# Shaping a minibinder for the glycine–tRNA ligase alpha subunit

Our target comes from the alpha subunit of glycine–tRNA ligase in Enterobacterales, the enzyme that attaches glycine to its tRNA. The site is a largely helical surface and an adjoining loop, with a mixture of aromatic, aliphatic and charged side chains.

Here is the target sequence: MDFLFTCFEQYEKEAQQLLALENPLPLPAYERILKAAHSFNLLDARKAISVTERQRYILRIRTLTKAVAEAYYASREALGFPMCNKDK

And here is our starting design, a 90-residue minibinder: DEELEKELKKAGRRLIRLMIDLGMDALEAFIDSDEEEESDEEIFERLFNELFNKFVKESGVKNKKILKYLKSIVKFIFSMMFKVAILLKN

The binder meets the site mainly through its second and fourth helices, with a little help from the first. Every structure and every change in binding we discuss is computed rather than measured. Each variant is made from the best design so far and compared with it.

## 1. Glu28Asp + Leu87Phe

With Glu28Asp + Leu87Phe on the binder, predicted binding goes up against the starting design. In the second helix, the shorter acid keeps the salt bridge to the target's Arg62. In the fourth, Leu87 rests on the target's Ala37, whereas phenylalanine also covers Leu34, His38 and Asn41, keeping the backbone hydrogen bond to Asn41. A broad ring plausibly suits this stretch of helix, though we cannot separate the edits. We carry both forward.

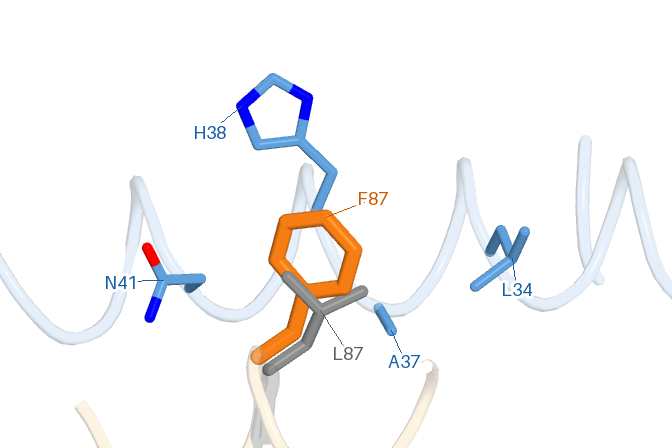
Leu87Phe, with the old side chain gray, the new one orange, and the target's Leu34, Ala37, His38 and Asn41 blue. The close-ups each come from a single predicted structure, whose polar contacts are dashed; the discussion ignores those that don't recur across predictions.

## 2. Asn63Gln + Met81Pro

Set against the best design so far, Asn63Gln + Met81Pro is predicted to be far worse. Binder position 63, in a loop, makes no lasting contact either way. Pro81 still meets the target's Thr65, as methionine did, but the binder's Met80 and Phe87 lose their backbone hydrogen bonds to the target. Proline lacks the amide hydrogen a helix needs, so it may distort the fourth helix.

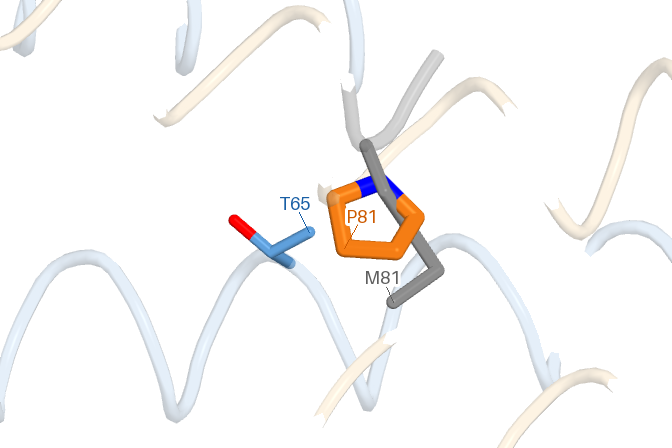
Met81Pro beside the target's Thr65.

## 3. Met24Glu + Val84Tyr

Checked in silico, Met24Glu + Val84Tyr looks like a large downgrade. The binder's Met24 lies across the target's Arg62, Thr65 and Lys66; glutamate holds none of them. Tyrosine gives up valine's contact with the target's Ile33 and turns toward Ile61, Arg62 and Thr65, while the binder's Phe87 loses Leu34 and His38. The tyrosine may be too bulky here, although either edit could be responsible.

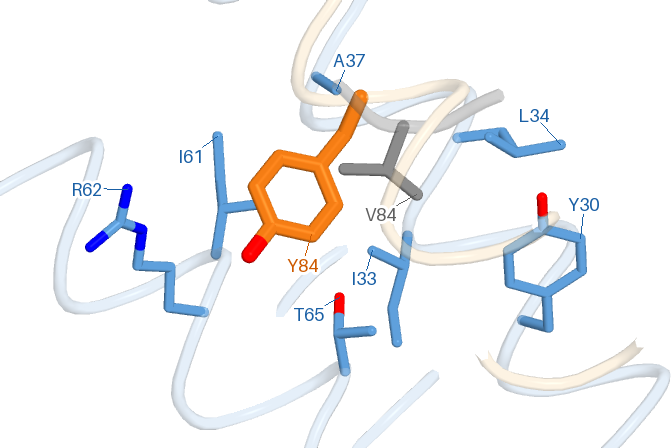
Val84Tyr among target residues including Ile33, Ile61, Arg62 and Thr65.

## 4. Glu5Leu + Lys68Asn

The Glu5Leu + Lys68Asn variant shows essentially unchanged predicted binding. In the binder's first helix, leucine reaches the target's Phe81, where glutamate had no stable partner. Position 68 stays out of the interface, and the binder's Tyr69 loses the target's Met83. An extra hydrophobic contact at the rim brings no evident net gain, so we keep neither edit.

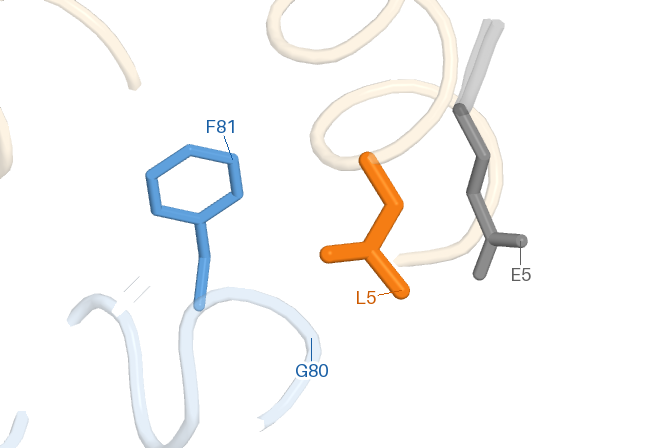
Glu5Leu near the target's Gly80 and Phe81, with the old binder laid onto the new pose.

## 5. Ile73Leu + Val84Ile

With Ile73Leu + Val84Ile on the binder, predicted binding rises. Both lie in the fourth helix. Ile73 only grazes the target's Tyr72 and Tyr73, while leucine, which branches farther from the backbone, settles against them. At position 84, an extra carbon extends the contact from the target's Ile33 to Tyr30, Leu34 and Thr65 as well. Both changes suggest a snugger hydrophobic fit, and both join the best design so far.

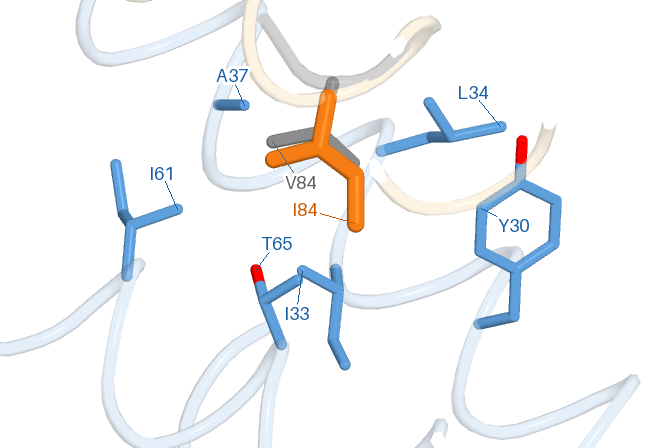
Val84Ile among target residues including Tyr30, Ile33, Leu34 and Thr65.

## 6. Met81Lys + Ile84Asn

Against that design, Met81Lys + Ile84Asn is predicted to be far worse. The modelled complex is too uncertain for us to read new contacts. We do know what is replaced: the binder's Met81 against the target's Thr65, and its Ile84 against Tyr30, Ile33, Leu34 and Thr65. Burying charged or polar groups costs them their water, which probably makes this pair a poor match.

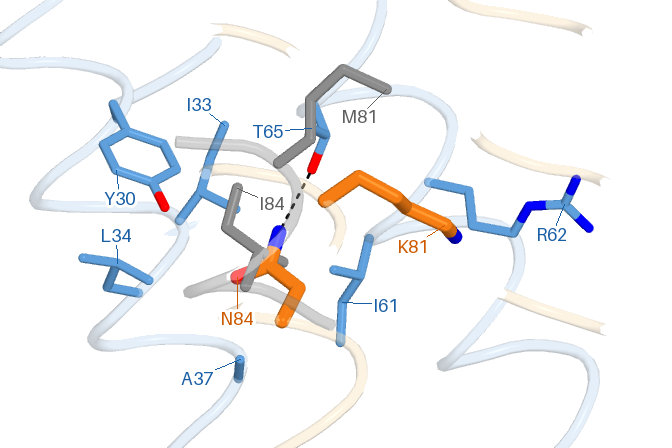
Ile84Asn and Met81Lys, with target residues including Tyr30, Ile33, Leu34 and Thr65.

## 7. Phe87Leu + Asn90Gln

In the computed comparison, Phe87Leu + Asn90Gln looks like a downgrade. Leucine keeps only the target's Ala37 from the patch the ring covered, and the binder's Ile84 loses Leu34. At the binder's tail, position 90 merely brushes the target with either amide. The missing ring seems the likelier cause.

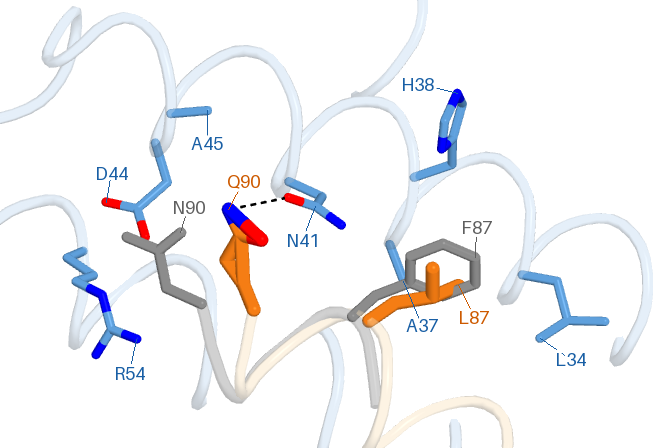
Phe87Leu and Asn90Gln, with target residues including Leu34, Ala37, His38, Asn41 and Asp44.

## 8. Ile77Gln + Phe87Tyr

The Ile77Gln + Phe87Tyr variant shows about the same predicted binding. Tyrosine preserves phenylalanine's contacts, including the backbone hydrogen bond, so the ring appears to be what matters. In the same helix, glutamine keeps isoleucine's contacts with the target's Ala69 and Tyr72 and adds Tyr73, perhaps using its methylene groups. The pair is tolerated but not carried forward.

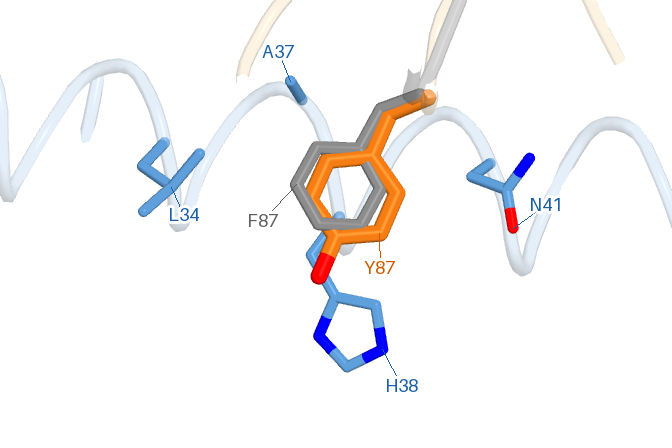
Phe87Tyr against the target's Leu34, Ala37, His38 and Asn41.

## 9. Leu8Met + Met24Asp

With Leu8Met + Met24Asp on the binder, predicted binding stays flat. Methionine takes over leucine's contact with the target's Phe81. Asp24 replaces nonpolar contact with salt bridges to the target's Arg62 and Lys66, plus a backbone hydrogen bond to Arg62. Elsewhere, contacts come and go. An acid can evidently fit here, but exposed salt bridges compete with water, which may explain the lack of gain. We keep neither edit.

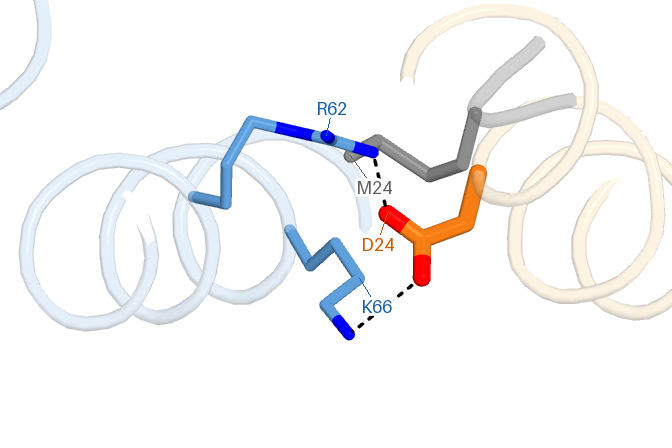
Met24Asp beside the target's Arg62 and Lys66.

## 10. Leu8Asp + Ser79Ala

Compared with the best design so far, Leu8Asp + Ser79Ala is predicted to be worse. Aspartate drops leucine's contact with the target's Phe81, and the binder's nearby Glu5 loses Gly80. Position 79 only skims the target's Tyr30, before and after. A short, charged side chain is a poor partner for a phenyl ring, so suspicion falls on position 8.

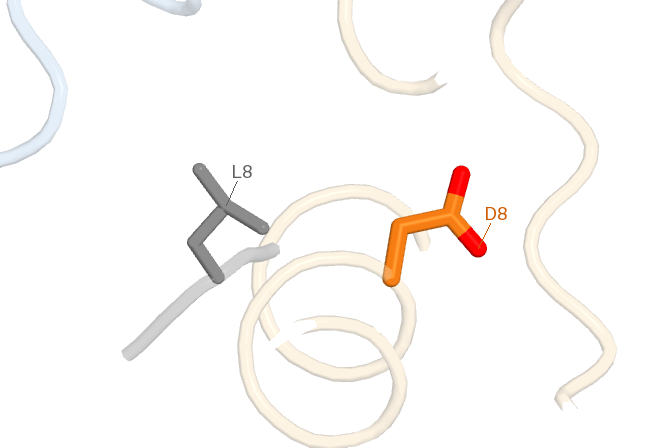
Leu8Asp, with the old binder laid onto the new pose and no target residue close enough to draw.

## 11. Lys83Ala + Phe87Met

Checked computationally, Lys83Ala + Phe87Met looks like a step down. The binder's Lys83 lightly touches the target's Tyr30 and Leu34; alanine reaches only Tyr30. Met87 retains much of the ring's footprint and the backbone hydrogen bond, but no longer lies against the target's Asn41, and the binder's Ile84 loses Leu34. A flexible chain may substitute poorly for a flat ring, though the alanine could contribute.

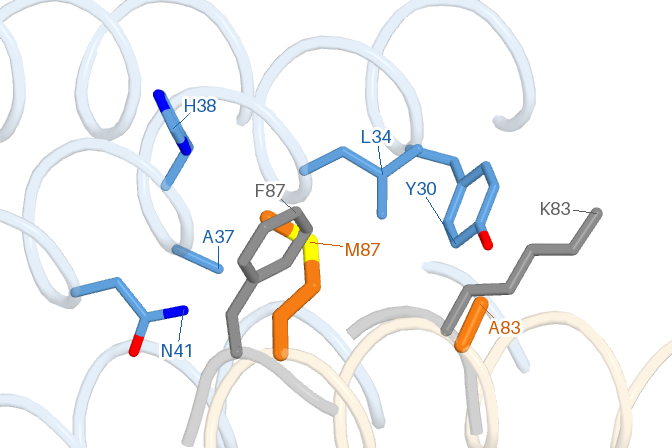
Phe87Met and Lys83Ala, with the target's Tyr30, Leu34, Ala37, His38 and Asn41.

## 12. Leu8Asp + Tyr69Val

The Leu8Asp + Tyr69Val variant shows reduced predicted binding. Again, aspartate lets go of the target's Phe81. The binder's Tyr69, in the fourth helix, also lies against that ring and hydrogen-bonds to the backbone of the target's Pro82; valine meets only the target's Met83. The loop's phenylalanine is thus left without these partners, but we cannot tell how much valine adds to the loss.

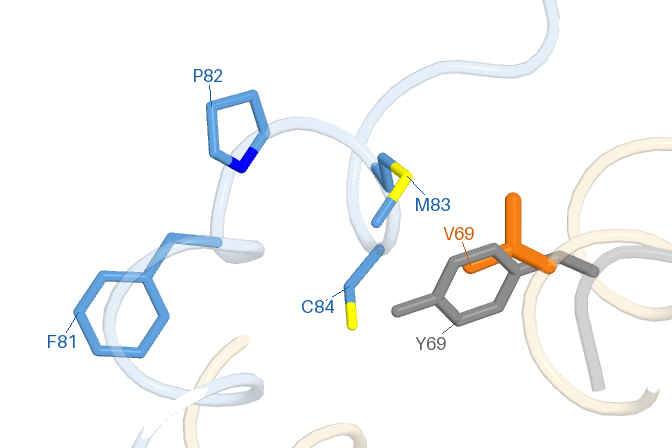
Tyr69Val beside the target's Phe81, Pro82, Met83 and Cys84.

## 13. Ile84Val + Leu88Lys

With Ile84Val + Leu88Lys on the binder, predicted binding falls sharply. Valine gives up the target's Leu34 and Thr65. Leu88, near the end of the fourth helix, nestles among the target's Phe40, Ile58 and Ile61 and makes a backbone hydrogen bond to Arg54; lysine keeps only Ile58. We probably pay both for thinner packing and for bringing a charge to a greasy patch.

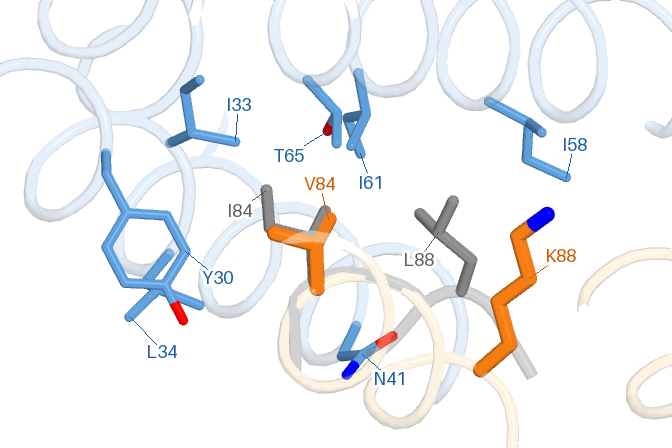
Ile84Val and Leu88Lys, with target residues including Tyr30, Ile33, Leu34, Ile58, Ile61 and Thr65.

## 14. Phe76Val + Phe87Thr

Relative to the best design so far, Phe76Val + Phe87Thr is predicted to be worse. Valine keeps the target's Tyr72 but cannot reach Leu27. Threonine retains Ala37, His38 and the backbone hydrogen bond but loses Leu34, while the binder's Leu88 slips from the target's Ile58 and Arg54. These small, beta-branched residues cover less surface and are weaker helix formers; either effect could matter.

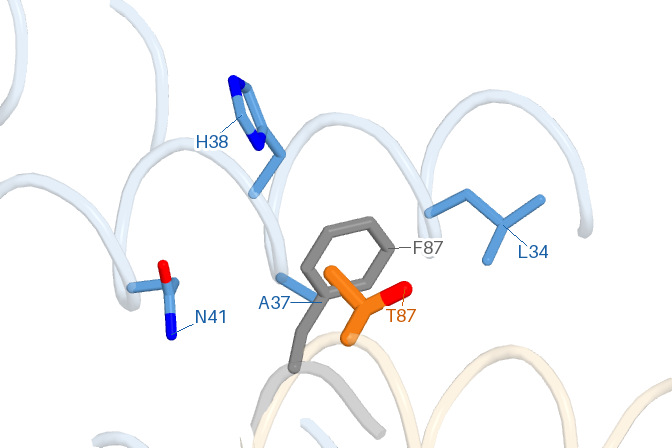
Phe87Thr by the target's Leu34, Ala37, His38 and Asn41.

## 15. Ile84Val + Phe87Leu

In silico, Ile84Val + Phe87Leu looks like a downgrade. Both binder positions return to their starting residues. Valine loses the target's Tyr30 and Leu34, and leucine no longer lies against His38 or Asn41, though its backbone hydrogen bond survives. Since Asp28 and Leu73 remain, this supports the larger side chains at 84 and 87 as a pair.

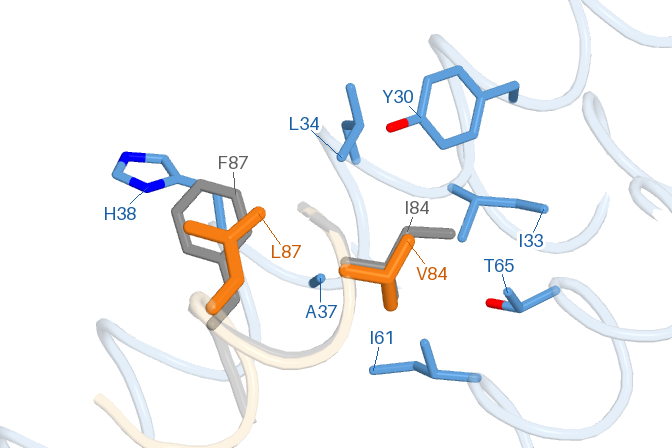
Ile84Val and Phe87Leu, with target residues including Tyr30, Ile33, Leu34, Ala37, His38 and Thr65.

## 16. Leu8Met + Leu88Asp

The Leu8Met + Leu88Asp variant shows weaker predicted binding. Met8 still meets the target's Phe81, as it did in variant 9. Asp88 keeps Ile58 but loses the target's Phe40, Ile61 and the hydrogen bond to Arg54. Taken with the lysine variant, this suggests that the patch disfavors a charge of either sign.

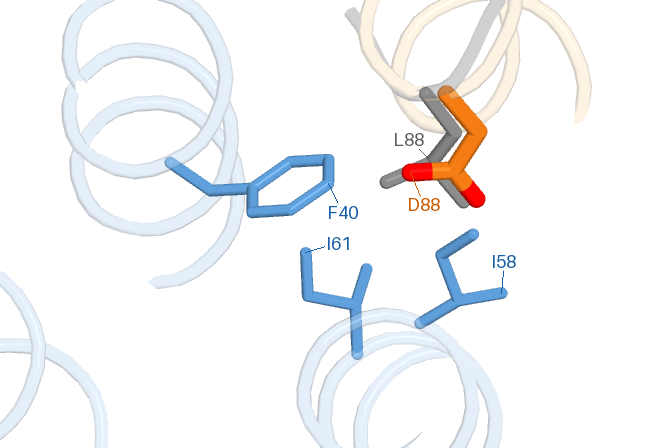
Leu88Asp near the target's Phe40, Ile58 and Ile61.

## 17. Val74Tyr + Lys83Arg

With Val74Tyr + Lys83Arg on the binder, predicted binding goes up. Both sit in the fourth helix. Position 74 has no persistent target contact with either residue, and arginine, like lysine, only brushes the target's Tyr30 and Leu34. The binder's Ile77 even loses the target's Ala69. The contacts do not explain this gain. We carry both edits forward.

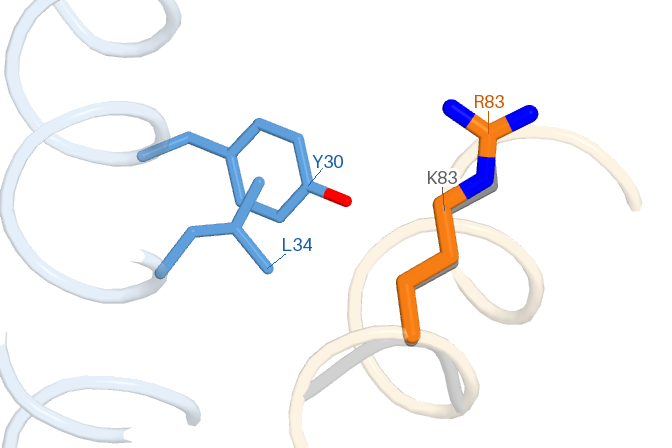
Lys83Arg near the target's Tyr30 and Leu34.

## What this target wants

The best design overall is variant 17, carrying Glu28Asp, Ile73Leu, Val74Tyr, Lys83Arg, Val84Ile and Leu87Phe. It is predicted to bind far better than the start, with a confidently modelled interface.

Here is its sequence: DEELEKELKKAGRRLIRLMIDLGMDALDAFIDSDEEEESDEEIFERLFNELFNKFVKESGVKNKKILKYLKSLYKFIFSMMFRIAIFLKN

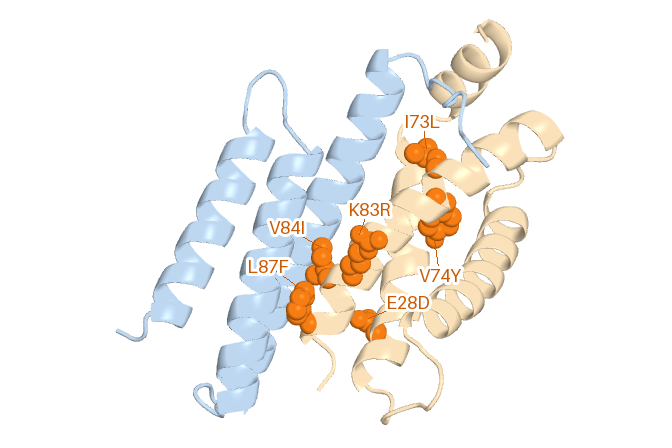
The final complex, with the target pale blue, the binder pale orange, and side chains that differ from the start as orange spheres.

Remembering that every edit came paired, the predictions favor a closely fitted hydrophobic face on the binder's fourth helix. That means an aromatic ring at 87 over the target's Leu34, Ala37, His38 and Asn41; isoleucine at 84 against Tyr30, Ile33, Leu34 and Thr65; and leucine at 88 among Phe40, Ile58 and Ile61. The binder's Leu73, Phe76 and Met80 continue that face around the target's Tyr72, with its Met81 against Thr65.

At the edges, they favor leucine or methionine at binder position 8 beside the target's Phe81, which the binder's Tyr69 also covers. On the second helix, the binder's Ile16 and Ile20 supply nonpolar contact, an acid at 28 pairs with the target's Arg62, and position 24 appears to accept methionine or aspartate.

The predictions advise against proline within the fourth helix, charges at 8, 81 or 88, a non-aromatic residue at 87, and anything smaller, more polar or much bulkier than isoleucine at 84.